A proline in a surface loop, with a leucine and a tyrosine from the antibody resting against its ring, was the most distinctive residue of this site. The strands around it offered a mix of arginines, glutamates and small polar side chains. The target was a maltogenic amylase C-terminal domain-containing protein from Dyadobacter, possibly just one domain of it, and the binder was an antibody Fv. Every structure and every effect on binding described here came from computation, not experiment.

Target sequence: MESLSDTHSFADIFGIGDGCFVKLRPAEMERLNALVQARPILTHGEFYIRATSLNGVDFVIPETDTLAEHNVIAWSRILDGKEVLCAVNIGEQHHAVLYVTIDNALHEINSRMRCLYASEISPAELNIEVRNGKSIRLTIPPHALVIYE

Starting Fv: VH: DVQLQESGPSLVKPSQTLSLTCSVTGDPSIIHFLSWIRKFPGNRLEYMGYVDKSGETNYNPSLKSRISITRDTSKNQYYLDLNSVTTEDTATYYCANWDLSYWGQGTLVTVSA VL: DIVLTQSPATLSVTPGNSVSLSCRASQSIFDYLHWYQQKSHESPRLLIKFANELESGIPSRFSGSGSGTDFTLSINSVETEDFGMYFCQQTLLRPLTFGGGTKLEIK

The predicted pose of the binder on its target:
Amino acid sequence: MESLSDTHSFADIFGIGDGCFVKLRPAEMERLNALVQARPILTHGEFYIRATSLNGVDFVIPETDTLAEHNVIAWSRILDGKEVLCAVNIGEQHHAVLYVTIDNALHEINSRMRCLYASEISPAELNIEVRNGKSIRLTIPPHALVIYE
Amino acid sequence: DVQLQESGPSLVKPSQTLSLTCSVTGDPSIIHFLSWIRKFPGNRLEYMGYVDKSGETNYNPSLKSRISITRDTSKNQYYLDLNSVTTEDTATYYCANWDLSYWGQGTLVTVSA
Amino acid sequence: DIVLTQSPATLSVTPGNSVSLSCRASQSIFDYLHWYQQKSHESPRLLIKFANELESGIPSRFSGSGSGTDFTLSINSVETEDFGMYFCQQTLLRPLTFGGGTKLEIK
């Protein structure tokens, strides 16, 4: 019997995003809490909302009051010269397929980011591409949260 | 622009170690992962594994502990060692970057008594 | 391991005609499916990434479609330079795996 997902506040988990929510099963939330406790970058790193693009060319920054664009909330945290990229698909029905910007100075082109956490299945590594600076391409199932470093 | 070139022996005896070198020329900063892929007779491709700039590796479980992929950053060279080879290891061996957009020319290695 | 099954194994075509090559995954790989071409005596060349994104420098007669488990590579108006092997490859789960290939040959 599968565990049911519960709604969780972004502010309680990440310290940002008042009024934003993520849906996670209990085991997924337990793993996320453990990760957040173990990794100060996730709550104490410098916060950056990230631009997204459906086609890898036309990038948009979401409105400040929702943080979402294309049903995705994408942000990063930077601490001590390291970046984690976080994204959640808040949509109910469809996978979100999009490019998400990352810091231009902290990463090399043709390098990768490694999956630190995924609430659903996600690739262990993703390639860094040159699109509006540097970006990664994500395919995110409905309600899924991914974190890359 | 980057170029990858495999080198090493073309004939290896069973039970020996197959050792290959991938040399990177042009702009080696483009290569952060170096992968090894092999193509068997009959056109089957197998992803063997990679090593990254930090020396971290990931190997195909089918090769278990027989495989070692290493690097020498001062020479811009990457190495494949495959231990205890059999005739089933006869293949063309390629090095490539992680997303497989840059490939070497490949080198045929025959394992035969 | 994720198994990718390509069909047909061999496809004979007269230049100028269009073809479709199939790749089926043993489980959903979303859109983490990529297509490669390998001509005789050459290294594989990336054609399409993420099921439908044409790689830079690849002719527009190539296109890709599908998601989940069923994927198609289409070549509109095959040219003589297109003959060779075509492989699909998945990047969702380790180990990364390739399909068995489709040989495109002249009819």
């Amino acid at each position: 019997m599968e565990s049911l997902s519960d709604t969780h506040s972004f502010a309680d988990i990440f310290g940002i995003g008042d009024g934003c929510f993520v849906k996670l099963r209990p085991a997924e939330m337990e793993r996320l809490n453990a990760l957040v406790q173990a990794r100060p970058i996730l709550t104490h790193g410098e916060f950056y909302i990230r631009a997204t693009s459906l086609n890898g060319v036309d990038f948009v920054i979401p409105e400040t009051d929702t943080l979402a664009e294309h049903n995705v909330i994408a942000w990063s945290r930077i601490l001590d010269g390291k970046e984690v990229l976080c994204a959640v698909n808040i949509g109910e029905q469809h996978h979100a397929v999009l490019y998400v910007t990352i810091d231009n100075a902290l990463h090399e082109i043709n390098s990768r980011m490694r999956c630190l956490y995924a609430s659903e299945i996600s690739p262990a590594e993703l390639n860094i591409e040159v699109r509006n600076g540097k970006s990664i391409r994500l395919t995110i199932p409905p309600h899924a949260l991914v974190i890359y470093e | 622009d980057v170029q990858l070139q495999e080198s090493g022996p073309s004939l290896v005896k069973p039970s020996q170690t197959l050792s290959l070198t991938c040399s990177v020329t042009g702009d080696p900063s483009i290569i952060h992962f170096l992968s090894w892929i092999r193509k068997f007779p009959g056109n089957r491709l197998e992803y063997m594994g990679y090593v990254d700039k930090s020396g971290e590796t990931n190997y195909n479980p089918s090769l278990k502990s027989r495989i070692s992929i290493t690097r020498d950053t001062s020479k811009n060279q990457y190495y494949l060692d495959l231990n205890s080879v059999t005739t089933e290891d006869t293949a063309t061996y390629y090095c490539a970057n992680w997303d497989l957009s840059y490939w070497g020319q490949g080198t045929l290695v025959t394992v035969s008594a | 391991d994720i198994v990718l099954t390509q069909s047909p194994a061999t496809l004979s075509v007269t230049p100028g005609n269009s073809v479709s090559l199939s790749c089926r995954a043993s489980q959903s790989i979303f859109d983490y499916l990529h297509w490669y071409q390998q001509k005789s005596h050459e290294s594989p060349r990336l054609l399409i990434k993420f099921a439908n994104e044409l790689e830079s420098g690849i002719p527009s007669r190539f296109s890709g479609s599908g998601s989940g488990t069923d994927f198609t590579l289409s070549i509109n108006s095959v040219e003589t330079e297109d003959f060779g092997m075509y492989f699909c490859q998945q990047t969702l789960l380790r180990p990364l795996t390739f399909g068995g290939g489709t040989k495109l040959e002249i009819k």

HC and LC mark the antibody's heavy and light chains, and residues with neither label belong to the target. Numbering runs sequentially along each chain and follows no antibody scheme. Each variant was built on and compared with the template, meaning the best design up to that point.

Phenylalanine in place of HC Trp98, in CDR-H3, improved predicted binding. The tryptophan had lain against Glu125 and Asn127, and the phenylalanine kept the same partners. A smaller ring may have fitted the space more comfortably, but the contacts alone did not explain the gain. The mutation became part of the template.

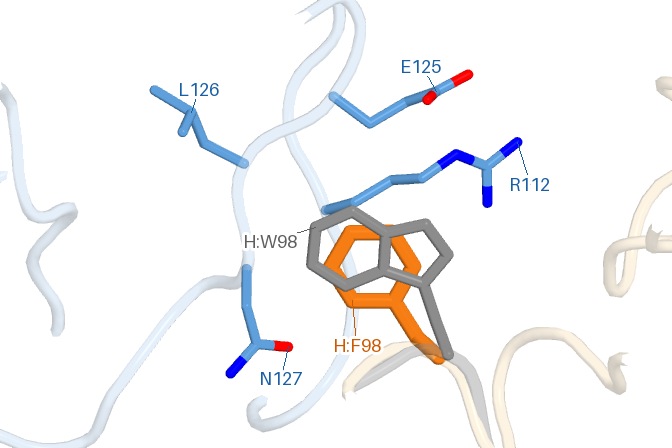
Phenylalanine (orange) in place of HC Trp98 (gray), with target residues Arg112, Glu125, Leu126 and Asn127 in blue. Dashes in these pictures mark polar contacts in a single prediction; the text goes by what most predictions agree on, which may be fewer bonds.

With tyrosine in place of LC Phe30, in CDR-L1, the variant ranked better. The ring still sat against His95, Thr139 and Pro141, and the side chain now also reached Ile121 and hydrogen-bonded to its backbone. Tyrosine differs from phenylalanine only by a hydroxyl, so the likely benefit was a polar anchor added at no cost to the existing packing. This mutation was carried forward.

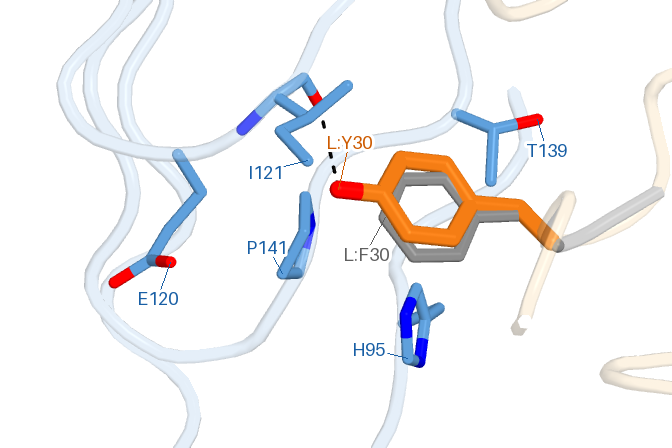
Tyrosine in place of LC Phe30, shown with target His95, Glu120, Ile121, Thr139 and Pro141.

Aspartate in place of LC Glu53, in CDR-L2, left predicted binding essentially unchanged. Glutamate had made a hydrogen bond to Tyr99 and a salt bridge with Arg137, whereas aspartate, a methylene shorter, only grazed Tyr99 and Arg131. Those bonds apparently contributed little on balance, perhaps because Arg137 had another acidic partner in LC Asp31. The template kept its glutamate.

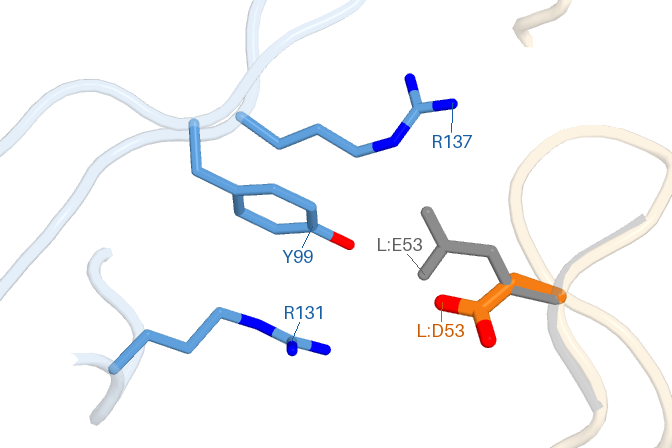
Aspartate in place of LC Glu53, shown with target Tyr99, Arg131 and Arg137.

Threonine in place of LC Arg94, in CDR-L3, was predicted to weaken binding. The arginine had leaned on Ala124 and formed a salt bridge with Glu125. Short, neutral threonine found no lasting contact, and HC Phe98 lost its packing against Glu125 as well. Reach and positive charge both seemed useful opposite this glutamate, and the arginine stayed.

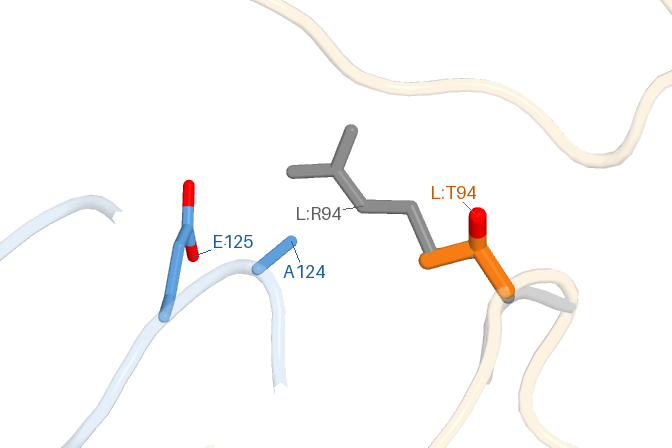
Threonine in place of LC Arg94, shown with target Ala124 and Glu125.

A variant with serine in place of HC Asp99, in CDR-H3, ranked worse and was set aside. The aspartate had only brushed Asn127, and the serine had no consistent contact with the target, so direct interactions explained little. The carboxylate may have helped shape the loop or balance nearby charge, though that remained a guess.

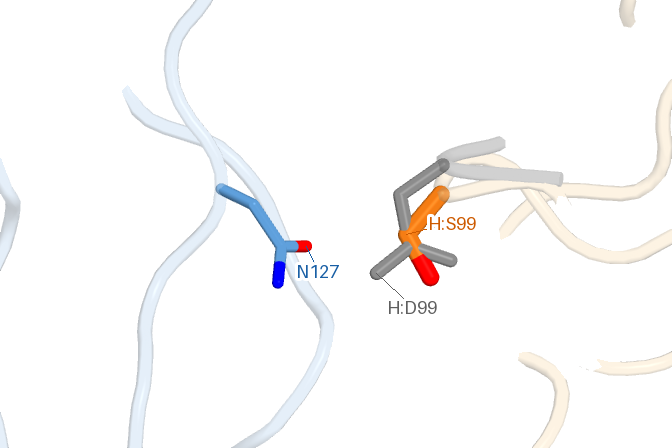
Serine in place of HC Asp99, shown with target Asn127.

Glutamine in place of LC Leu92, in CDR-L3, sharply reduced predicted binding. Leucine had covered the loop formed by Ile121, Ser122 and Pro123. With glutamine, the Fv docked differently and the new side chain made only glancing contact with Arg114 and Ala124. A polar amide was probably a poor match for the greasy isoleucine and proline side chains, and the mutation was dropped.

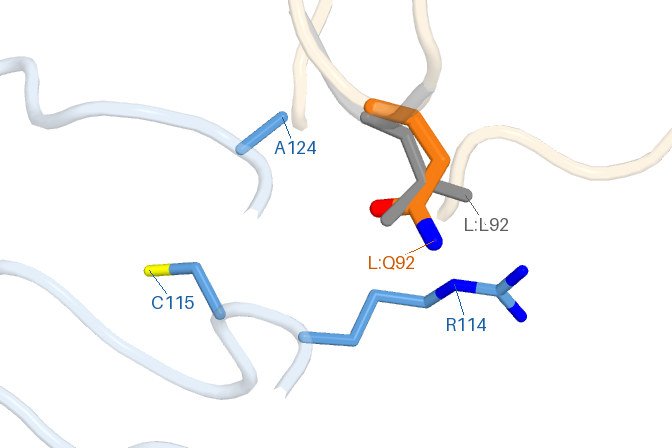
Glutamine in place of LC Leu92, with the template laid onto the variant's pose and target Arg114, Cys115 and Ala124 drawn.

Serine in place of LC Tyr32, in CDR-L1, made the Fv far less likely to bind, by the model. The tyrosine had pressed against Pro123 and Thr139 while hydrogen-bonding to the Thr139 backbone. The serine variant could not be placed reliably, so there were no new contacts to interpret. Serine also has a hydroxyl, but it presumably lacked both the length to reach that backbone and the flat face that suits a proline ring. The tyrosine was retained.

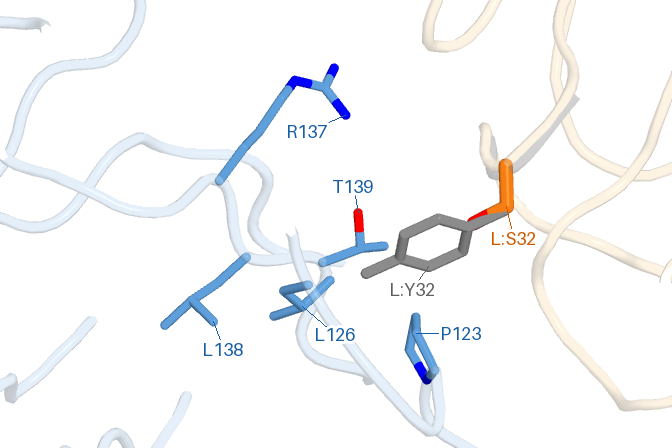
Serine in place of LC Tyr32, shown with target Pro123, Leu126, Arg137, Leu138 and Thr139.

Tyrosine in place of LC Leu92 ranked far worse than the template. Where leucine had fitted against Ile121, Ser122 and Pro123, the aromatic variant gave no trustworthy binding arrangement. A large, rigid ring may simply have crowded the loop. Together with the glutamine result, this suggested limits on size as well as polarity, and leucine stayed.

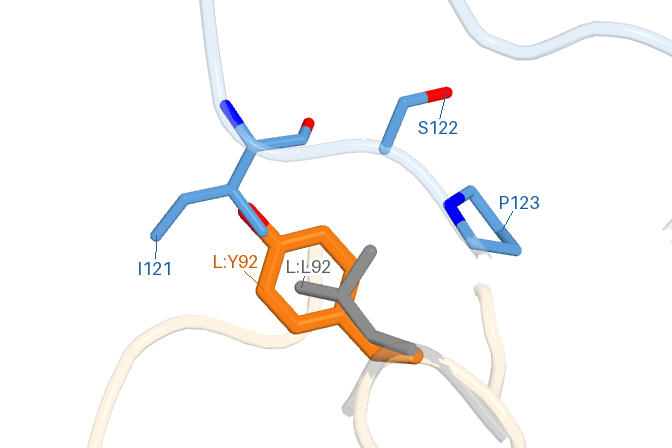
Tyrosine in place of LC Leu92, with the variant laid onto the template's pose and target Ile121, Ser122 and Pro123 drawn.

Isoleucine in place of HC Phe33, in CDR-H1, was predicted to strengthen binding. Both side chains lay against Arg112, and the visible difference was elsewhere, as HC Tyr50 gained a hydrogen bond to that same arginine. The more compact isoleucine plausibly let Arg112 settle nearer the tyrosine while still giving it a nonpolar surface to rest on. This variant became the template.

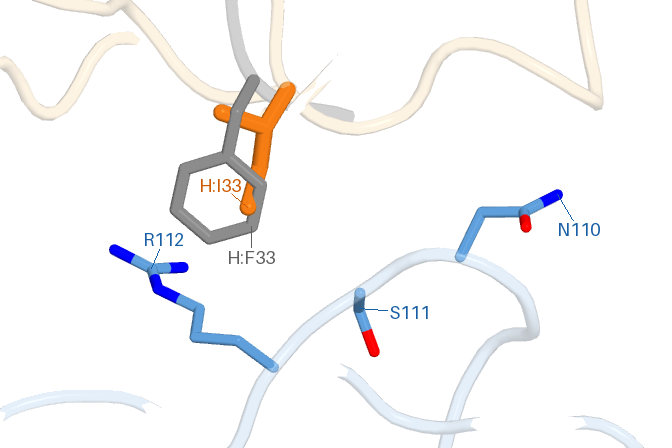
Isoleucine in place of HC Phe33, shown with target Asn110, Ser111 and Arg112.

Arginine in place of HC Lys53, in CDR-H2, made no real difference to predicted binding. Lysine had both packed against Glu108 and paired with its charge, while arginine kept only the salt bridge. Either basic residue seemed adequate opposite this glutamate, and the template remained as it was.

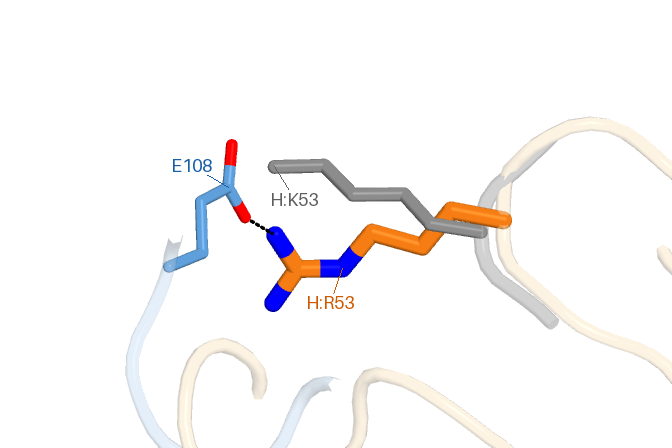
Arginine in place of HC Lys53, shown with target Glu108.

The variant carrying isoleucine in place of LC Leu92 ranked about level with the template. It gave up contact with Ser122 but still covered Ile121 and Pro123. This supported the idea that the position called for a medium-sized aliphatic group against the hydrophobic parts of the loop, with the exact branching less important. The mutation was not adopted.

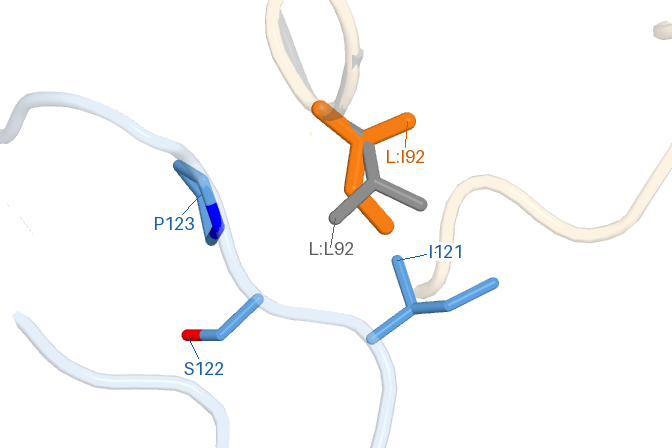
Isoleucine in place of LC Leu92, shown with target Ile121, Ser122 and Pro123.

With leucine in place of HC Phe98, predicted binding was about the same. In the current template the phenylalanine rested on Arg112 and Asn127. Leucine touched only Arg112, and the hydrogen bond from HC Tyr50 to Arg112 disappeared. Losing that bond so cheaply cast doubt on it as the whole explanation for the gain from HC Ile33. Phenylalanine was kept.

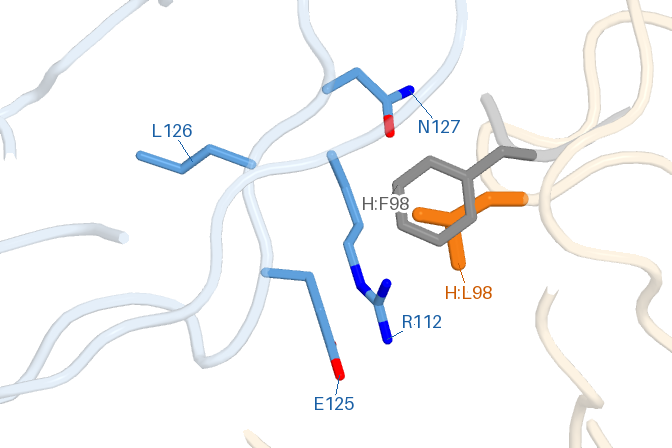
Leucine in place of HC Phe98, shown with target Arg112, Glu125, Leu126 and Asn127.

Phenylalanine in place of HC Asp52, in CDR-H2, greatly reduced predicted binding. The aspartate had sat against Arg112 and formed salt bridges with it and Arg114. In the variant the Fv shifted, the phenylalanine landed on Pro123 and Leu126, and HC Tyr50 lost its hydrogen bonds to Arg112 and Glu125 along with its packing on Glu125. Putting a bulky, uncharged ring where the arginines had met a carboxylate probably unseated this part of the heavy chain. The aspartate stayed.

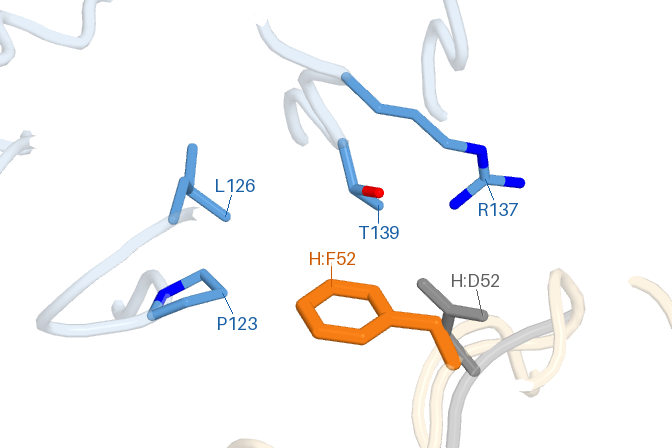
Phenylalanine in place of HC Asp52, with the template laid onto the variant's pose and target Pro123, Leu126, Arg137 and Thr139 drawn.

Glycine in place of LC Tyr30 left the Fv less likely to bind, by the model. Having no side chain, it surrendered the packing on His95, Ile121, Thr139 and Pro141 and the hydrogen bond to the Ile121 backbone. The heavy chain also adjusted: HC His32 gained a hydrogen bond to Ser111, HC Ile33 met Ser111 and HC Tyr50 leaned on Arg112, while HC Asp52 lost its salt bridge with Arg114. The new contacts apparently did not make up for the losses, and the mutation was discarded.

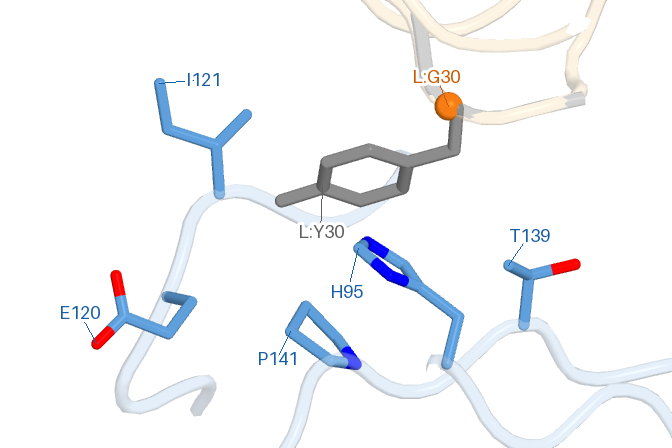
Glycine in place of LC Tyr30, shown with target His95, Glu120, Ile121, Thr139 and Pro141.

The best design overall combined phenylalanine in place of HC Trp98, tyrosine in place of LC Phe30 and isoleucine in place of HC Phe33. It ranked far better than the starting Fv, and its interface was modelled with confidence.

Final Fv: VH: DVQLQESGPSLVKPSQTLSLTCSVTGDPSIIHILSWIRKFPGNRLEYMGYVDKSGETNYNPSLKSRISITRDTSKNQYYLDLNSVTTEDTATYYCANFDLSYWGQGTLVTVSA VL: DIVLTQSPATLSVTPGNSVSLSCRASQSIYDYLHWYQQKSHESPRLLIKFANELESGIPSRFSGSGSGTDFTLSINSVETEDFGMYFCQQTLLRPLTFGGGTKLEIK

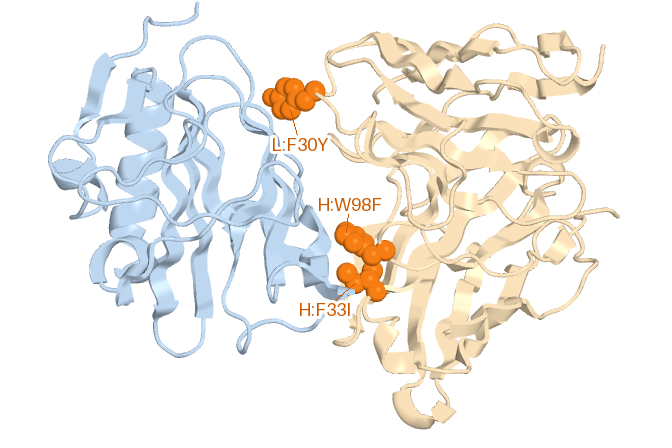
The whole final complex, with the target in pale blue, the Fv in pale orange and the side chains that differ from the start as orange spheres.

For this target, the predictions favored close-fitting side chains around the proline loop and complementary charges on the strands. On the light chain, that meant leucine or isoleucine at LC 92 against Ile121 and Pro123, tyrosines at LC 30 and LC 32 to combine ring packing with hydrogen bonds to the target backbone, and arginine at LC 94 facing Glu125. On the heavy chain, they favored aspartate at HC 52 opposite Arg112 and Arg114, with moderately sized hydrophobic residues nearby: isoleucine at HC 33 and phenylalanine or leucine at HC 98. Aspartate was also preferred to serine at HC 99, despite its scant contact.

Swaps that preserved charge at HC 53 and LC 53 were tolerated without predicted benefit. The changes to avoid, by the model, were stripping the rings from the CDR-L1 tyrosines, putting a polar or bulky residue at LC 92, and giving up the charged side chains that faced Arg112, Arg114 and Glu125.